Client: The target is a cytosolic protein from Sporosarcina: MNEFYDVLQLLKKFGVIIYTGNKRQDSIVMESEVKELYDHQFIDKQTYLQALLVLRREINKNDVR

The starting binder is this nanobody, numbered sequentially along its chain: AVQLQASGGGFVQPGGSLRLSCAASGFTFSDSSMGWFRQAPGKEREFVSAISAGLDFTYYADSVKGRFTISRDNSKNTVYLQMNSLRAEDTATYYCAAVRSPYSVRTHEGYYDYWGQGTQVTVSS

This is the structural model for those sequences.
């Protein structure tokens, strides 16, 4: 789990597909969705924490244009 | 009460076209993701297509991609499924479904809170 696309594929595997038109906004929504997977025990803690690190990196890039 | 009324099914020859409609009431349509599922006799219900509430983002099962088009009209609280180039394997009962999800679509039926009664599509060969 190294990049944004990996988290997107994880969510897609569990039937969740996000599109807001902005990678930063996508990452914010994706964090909530990955938390849902973890809270319902579909993914383990290690996978969840790895996904969070990737998504927070995208959010913190300051994608304002 | 929530109602989803699917219509537009019928009998059609292979290669033909049908347009399904699903009229919704009793919930906030403009905040809801809408999906189409289908179930053939003796088979599990399967995902066909979905459209998000925001930006009209569409997603299709691989088996229907390029032949089916989902759309929505928020002024009429209605979602549509245009089905072209129909095949015998498209024969099924088609169900519309809804879930409050403004930014995403769902491909698994367990996510959907509200379901229509279905409309029959029969592609005879």
């Amino acid at each position: 789990m190294n990049e944004f696309y990996d988290v997107l594929q994880l969510l897609k595997k569990f039937g969740v597909i996000i599109y807001t038109g902005n990678k930063r906004q996508d990452s914010i929504v994706m964090e909530s969705e990955v938390k849902e997977l973890y809270d319902h025990q579909f993914i383990d803690k290690q996978t969840y924490l790895q996904a969070l690190l990737v998504l927070r990196r995208e959010i913190n890039k300051n994608d304002v244009r | 009460a929530v109602q989803l009324q699917a219509s537009g099914g019928g009998f059609v020859q292979p290669g033909g076209s049908l347009r399904l409609s699903c009229a919704a009431s009793g919930f906030t349509f403009s905040d809801s993701s809408m999906g189409w599922f289908r179930q053939a006799p003796g088979k599990e219900r399967e995902f066909v297509s979905a459209i998000s509430a925001g930006l009209d983002f569409t997603y299709y099962a691989d088996s229907v991609k390029g032949r089916f088009t989902i759309s929505r009209d928020n002024s009429k609280n209605t979602v549509y499924l245009q089905m072209n180039s129909l095949r015998a394997e498209d024969t099924a009962t088609y169900y519309c479904a809804a879930v409050r999800s403004p930014y995403s679509v769902r491909t698994h039926e367990g996510y959907y809170d509200y379901w229509g009664q279905g409309t029959q599509v029969t592609v005879s060969s």

Consultant: Every structure and effect here is computed rather than measured, and rests on how a prediction model rates the interface.

Client: What happens when the binder takes Phe57His in CDR2, with Arg106Gly and Tyr111Asp in CDR3?

Consultant: That mutant is far less likely to bind, by the model. In the starting design, Phe57 rests against target Ile17 and Tyr19, Arg106 forms a salt bridge with target Glu33, and Tyr111 hydrogen-bonds to the backbone of target Phe14. Both CDR3 residues also cover target Val16. The mutant has no reliable placement, perhaps because so much packing goes at once, and no single mutation can be blamed.

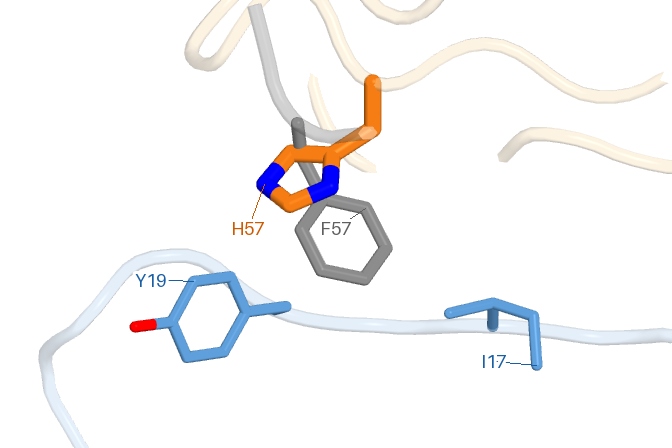
Phe57His is shown with the old side chain in gray, the new one in orange, and target Ile17 and Tyr19 in blue. Only one of the repeated predictions is pictured each time, with dashes for its possible hydrogen bonds; the text follows the consensus of the predictions, so the two can differ.

Client: What about His108Gly alone, in CDR3?

Consultant: The model makes it less likely to bind. His108 lies against target Phe14 and Gly15 and hydrogen-bonds to the Phe14 backbone. Glycine has no side chain to offer and may loosen the loop, though the mutant's position is too uncertain to confirm this. The starting design remains the baseline.

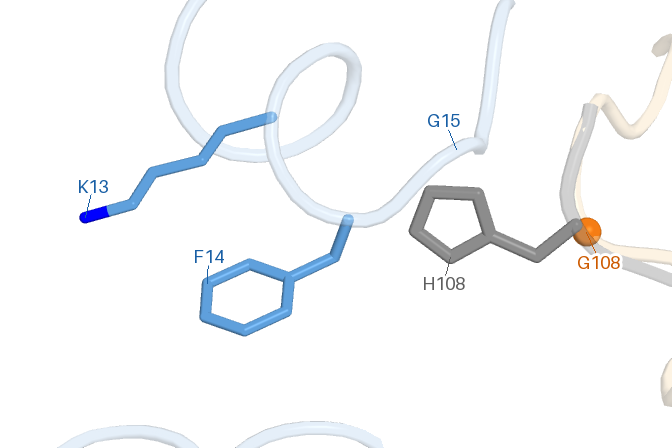
His108Gly is shown with target Lys13, Phe14 and Gly15.

Client: And Leu55Tyr and Phe57Trp in CDR2, with Val105Tyr in CDR3?

Consultant: Predicted binding becomes far less likely. Leu55 normally touches target Tyr19 and Thr20, while Phe57 and Val105 share target Ile17, to which Val105 also makes a backbone hydrogen bond. All three replacements are larger, so crowding is plausible, but the model finds no convincing arrangement to inspect.

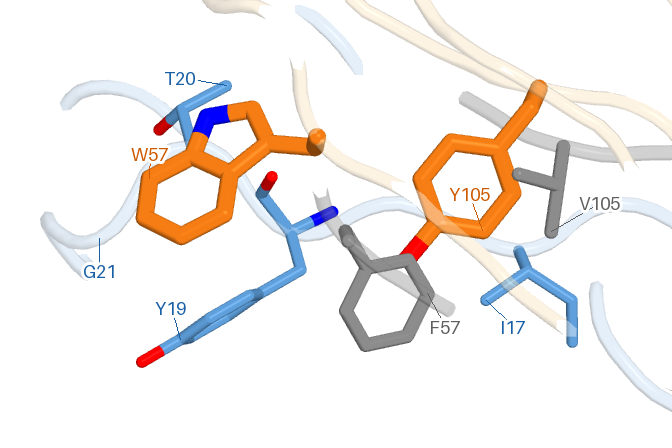
Val105Tyr and Phe57Trp appear with target Ile17, Tyr19, Thr20 and Gly21.

Client: How does Asp56Ser, in CDR2, fare?

Consultant: It is more likely to bind, by the model, and becomes the baseline. Neither aspartate nor serine keeps a steady contact with the target, so the contacts do not explain the gain. Removing a negative charge between binder Leu55 and Phe57 might help those two hydrophobic neighbours indirectly.

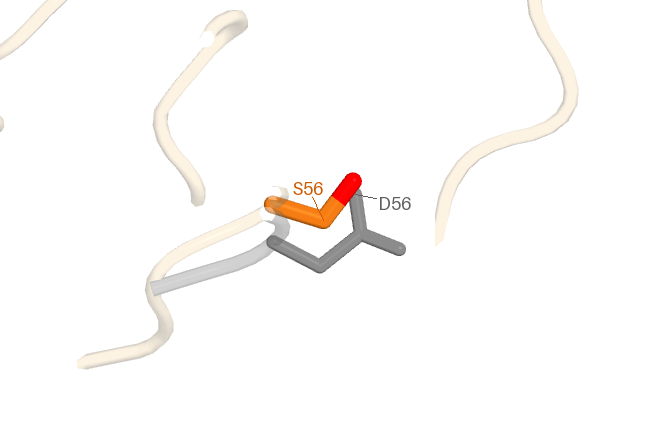
Asp56Ser is shown with no target residue near enough to draw.

Client: With Ser56 in place, what do Phe57Tyr, Tyr103Phe and Thr107Ile do?

Consultant: They leave the nanobody far less likely to bind in the prediction. In the baseline CDR3, Tyr103 and Thr107 pair their backbones with target Tyr19 and Gly15, respectively. The mutant cannot be placed with confidence. An added hydroxyl at 57 might disturb packing on target Ile17, or isoleucine at 107 might shift the loop, but the effects are not separated here.

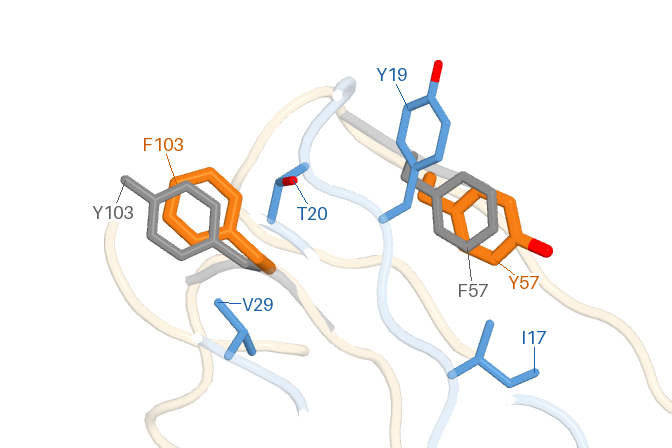
Tyr103Phe and Phe57Tyr are drawn with target Ile17, Tyr19, Thr20 and Val29.

Client: What if Tyr111Phe removes just a hydroxyl?

Consultant: The mutant is less likely to bind, according to the model. Tyr111 hydrogen-bonds to the backbone of target Phe14 and sits against Gly15 and Val16, whereas phenylalanine only grazes Phe14. This suggests that the hydroxyl holds the ring where it can pack. A new hydrogen bond from binder Ser104 to target Glu33 does not make up the loss.

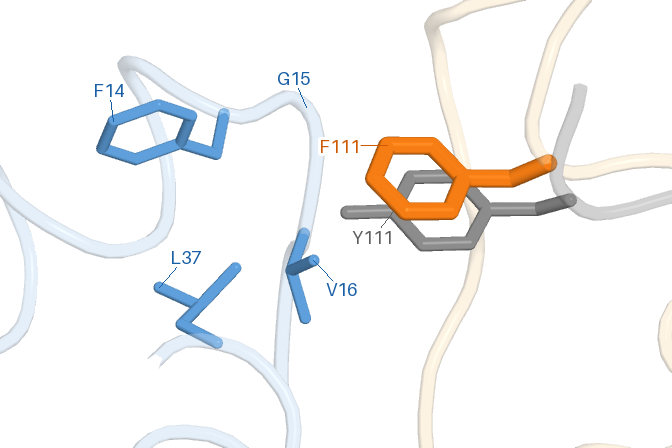
Tyr111Phe is shown with target Phe14, Gly15, Val16 and Leu37.

Client: How about reverting with Ser56Asp, alongside Arg100Asn and His108Asn in CDR3?

Consultant: The model rates this one less likely to bind. Positions 56 and 100 have no lasting target contact before or after. His108 only brushes target Gly15 in this baseline, and asparagine just reaches Phe14 and Gly15, while binder Tyr111 loses its packing on Gly15. Undoing the favourable Ser56 may well contribute, so the drop cannot be pinned on either asparagine.

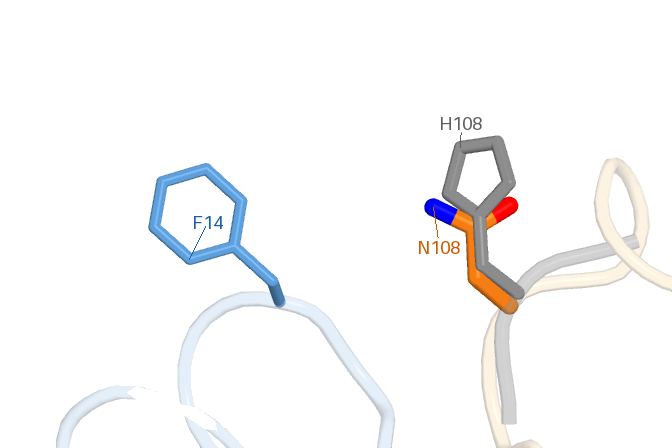
His108Asn appears beside target Phe14.

Client: What comes of Leu55Asp, Phe57Tyr and Thr107Asn?

Consultant: Binding is far less likely, by the model, and no dependable complex emerges. Aspartate brings a charge to where leucine meets target Tyr19 and Thr20, and tyrosine makes the neighbouring contact more polar too. Burying such groups without partners is costly, which could explain the result, as could a disturbance of the backbone bond from 107 to target Gly15.

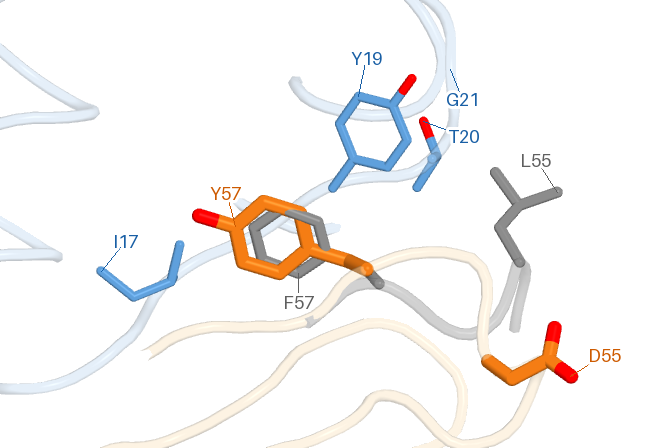
Phe57Tyr and Leu55Asp are laid onto the baseline's pose, with target Ile17, Tyr19, Thr20 and Gly21.

Client: And Phe57Tyr combined with Tyr103Thr and Val105Pro?

Consultant: This mutant is predicted to be much less likely to bind. Its placement is unresolved, but the baseline offers clues. Val105 pairs with the backbone of target Ile17, in a strand, and proline lacks the amide hydrogen used in such pairing. Threonine also lacks the reach of the Tyr103 ring, which spans target Thr20 and Val29. Any of the three mutations may contribute.

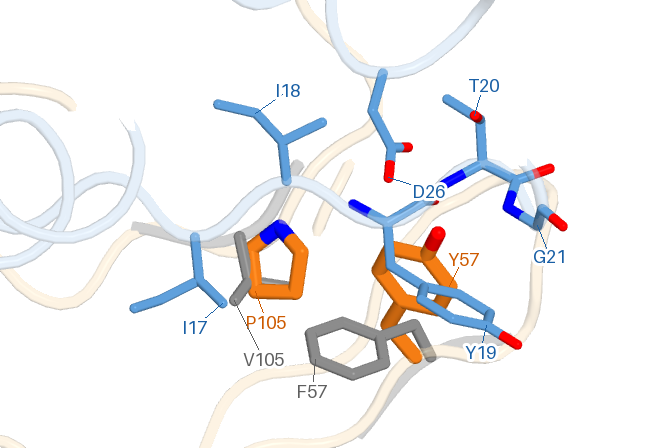
Phe57Tyr and Val105Pro are overlaid on the baseline's pose, near target residues including Ile17, Ile18 and Tyr19.

Client: What does Arg106Tyr do on its own?

Consultant: It makes the nanobody far more likely to bind, by the model, and joins Ser56 in the baseline. Arginine touches target Val16 and forms a salt bridge with Glu33. Tyrosine keeps the Val16 contact, lies against Glu33 and hydrogen-bonds to it. Binder Ser104 also gains a hydrogen bond to Glu33 while giving up its contact with target Ile18. A rigid ring with a polar tip seems to suit this partly hydrophobic, partly acidic patch better than a flexible, charged chain.

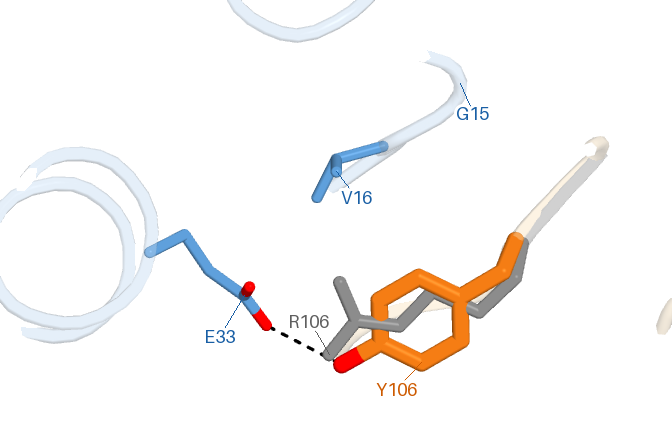
Arg106Tyr is shown with target Gly15, Val16 and Glu33.

Client: How does Tyr111Leu compare with that baseline?

Consultant: The model finds it far less likely to bind. The hydrogen bond to the target's Phe14 backbone disappears, and close packing gives way to glancing contacts with target Phe14, Gly15, Val16 and Phe42. Taken with Tyr111Phe, this suggests that hydrophobic bulk is not enough here without the hydroxyl to anchor it.

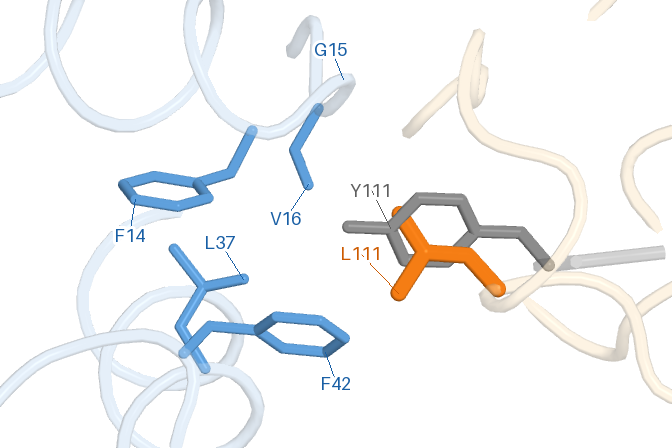
Tyr111Leu is drawn among target Phe14, Gly15, Val16, Leu37 and Phe42.

Client: What about Gly54Ala and Thr58Ala in CDR2, with Pro102Leu in CDR3?

Consultant: Together they make binding more likely in the model, and all three are carried forward. None of these positions holds a steady target contact before or after, so the contacts offer no explanation. Each borders a contacting residue, and replacing glycine or proline changes backbone freedom, so loop shape may be involved. Which mutation helps is unknown.

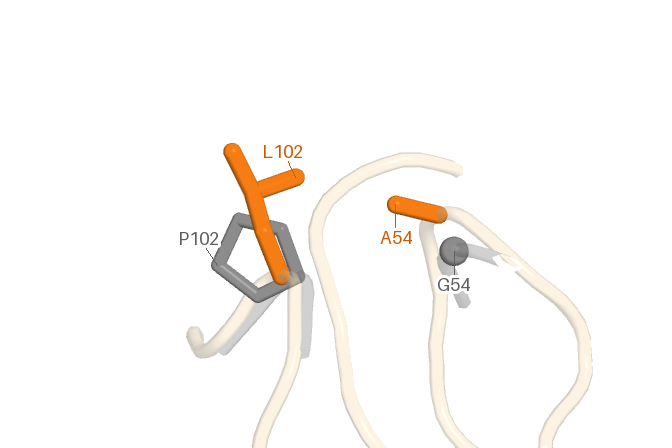
Gly54Ala and Pro102Leu are shown with no target residue within drawing range.

Client: What is the effect of His108Arg?

Consultant: By the model, the mutant is about as likely to bind as the baseline, which keeps histidine. Arginine still leans on target Phe14, loses the Gly15 contact, and hydrogen-bonds to the backbone of Lys13 instead of Phe14. One bond at this end of the target's helix apparently substitutes for the other.

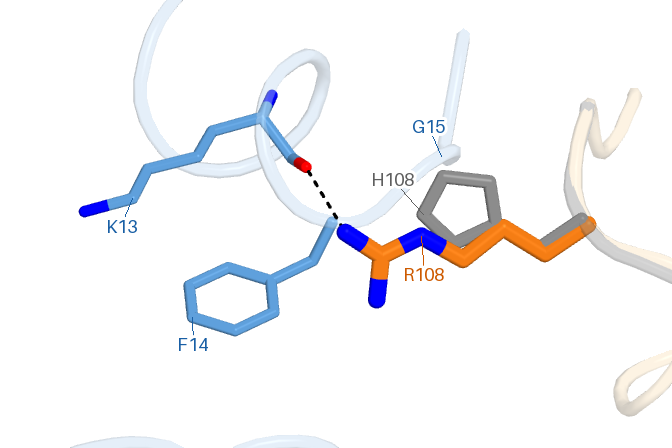
His108Arg appears with target Lys13, Phe14 and Gly15.

Client: And Ser33Thr in CDR1, with Leu55Thr and Arg100Lys?

Consultant: The predicted likelihood of binding hardly moves, so the baseline stands. Binder positions 33 and 100 make no steady contact either way. Thr55 still touches target Thr20 and trades leucine's packing on Tyr19 for a hydrogen bond to its backbone, while binder Tyr111 loses contact with target Gly15. The gains and losses may cancel.

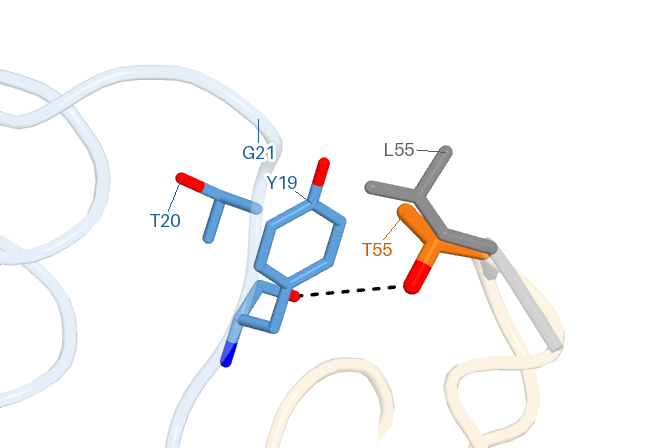
Leu55Thr is shown with target Tyr19, Thr20 and Gly21.

Client: What happens with Tyr59Glu in CDR2, plus Tyr103Ala and Ser104Tyr?

Consultant: That combination is far less likely to bind, by the model, and has no trustworthy pose. In the baseline, Tyr59 rests on target Ile17, Tyr103 covers target Thr20 and Val29, and Ser104 bonds to target Glu33. Removing two packing rings while putting a third in place of a small serine probably spoils the fit, though their shares are unknown.

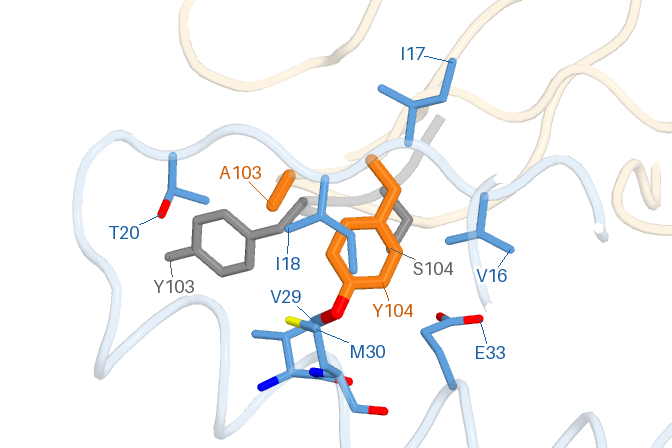
Ser104Tyr and Tyr103Ala are drawn with target residues including Ile18, Thr20, Val29 and Glu33.

Client: How do Ser104Asn, Val105Leu and Tyr106Gly fare?

Consultant: Modelled binding is much less likely, with no clear docking position. These consecutive residues normally supply both hydrogen bonds to target Glu33 and the backbone pairing with target Ile17. Glycine removes the Tyr106 ring from target Val16 and Glu33, a plausible cause, but the larger side chains at 104 and 105 could also interfere.

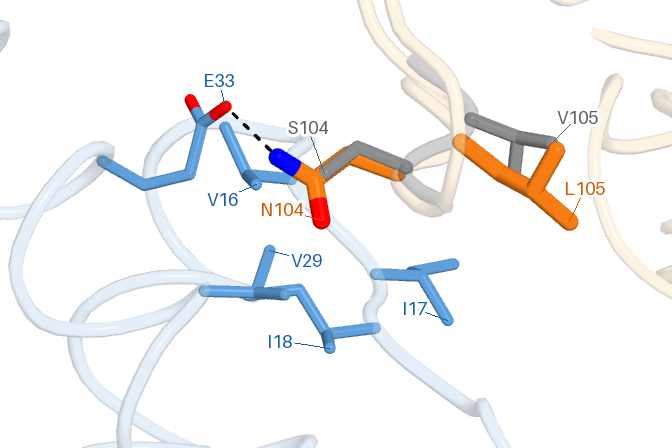
Ser104Asn and Val105Leu appear with target Val16, Ile17, Ile18, Val29 and Glu33.

Client: What about Val105Ile by itself?

Consultant: The model sees it as about equally likely to bind, and valine stays. Isoleucine preserves both the backbone hydrogen bond and the packing with target Ile17. Both side chains branch at the beta carbon and favour an extended backbone, which may be why the extra carbon is tolerated.

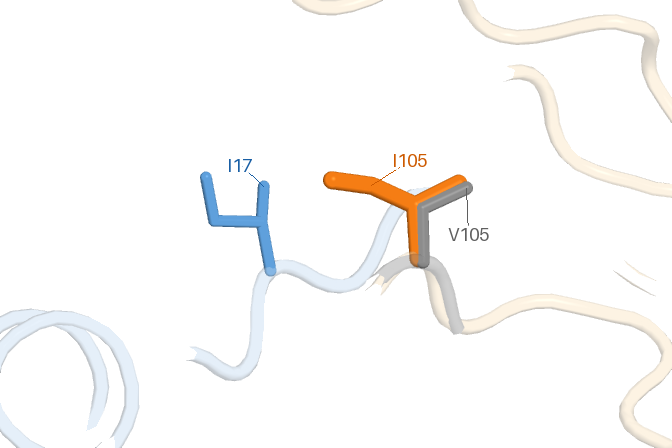
Val105Ile is shown beside target Ile17.

Client: And Tyr103Phe by itself?

Consultant: Its predicted chance of binding is essentially unchanged, so tyrosine is kept. Phenylalanine makes the same backbone bond to target Tyr19 and covers Thr20 and Val29 as before. The hydroxyl therefore looks dispensable here, unlike at 111. This also suggests that the earlier drop with Phe57Tyr and Thr107Ile comes from those mutations or from the combination.

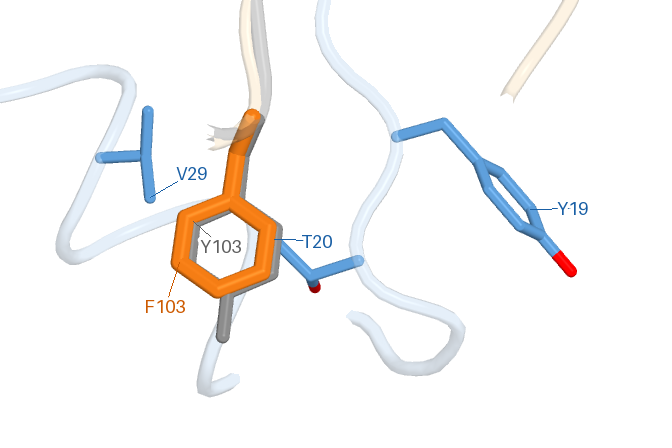
Tyr103Phe is drawn with target Tyr19, Thr20 and Val29.

Client: Which design comes out best overall?

Consultant: The one carrying Gly54Ala, Asp56Ser, Thr58Ala, Pro102Leu and Arg106Tyr. By the model, it is far more likely to bind than the starting nanobody, and its interface is predicted with confidence.

Its sequence is: AVQLQASGGGFVQPGGSLRLSCAASGFTFSDSSMGWFRQAPGKEREFVSAISAALSFAYYADSVKGRFTISRDNSKNTVYLQMNSLRAEDTATYYCAAVRSLYSVYTHEGYYDYWGQGTQVTVSS

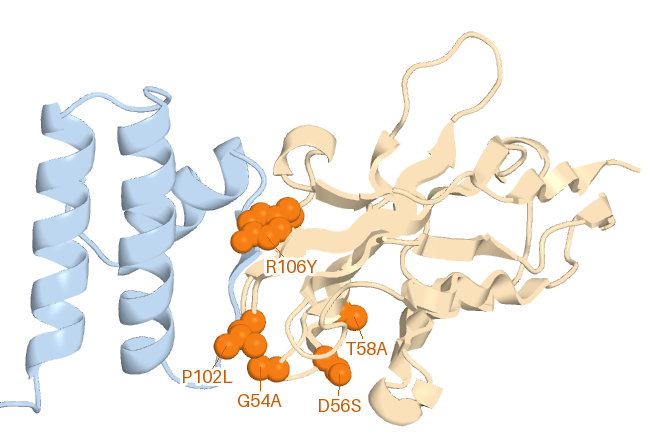
The whole final complex shows the target in pale blue, the binder in pale orange, and the side chains that differ from the start as orange spheres.

Client: So what does this target want from a binder?

Consultant: The predictions favour a CDR3 that runs along the target's strand, with backbone hydrogen bonds from binder 103, 105 and 107 to target Tyr19, Ile17 and Gly15. Along it, they favour an aromatic ring at 103, valine or isoleucine at 105, and especially tyrosine at 106, which joins Ser104 in bonding to target Glu33. Near target Phe14, they favour tyrosine at 111 and a hydrogen-bonding histidine or arginine at 108.

In CDR2, Leu55, Phe57 and Tyr59 cover target Ile17, Tyr19 and Thr20. Threonine appears tolerable at 55, and serine is preferred to aspartate at 56. The clearest things to avoid are losing the hydroxyl at 111 and stripping the side chain from 108. The predictions also disfavour combinations that crowd the strand, put proline or glycine into the paired stretch, or place acidic residues at packing positions, although those warnings come only from mutants with several changes at once.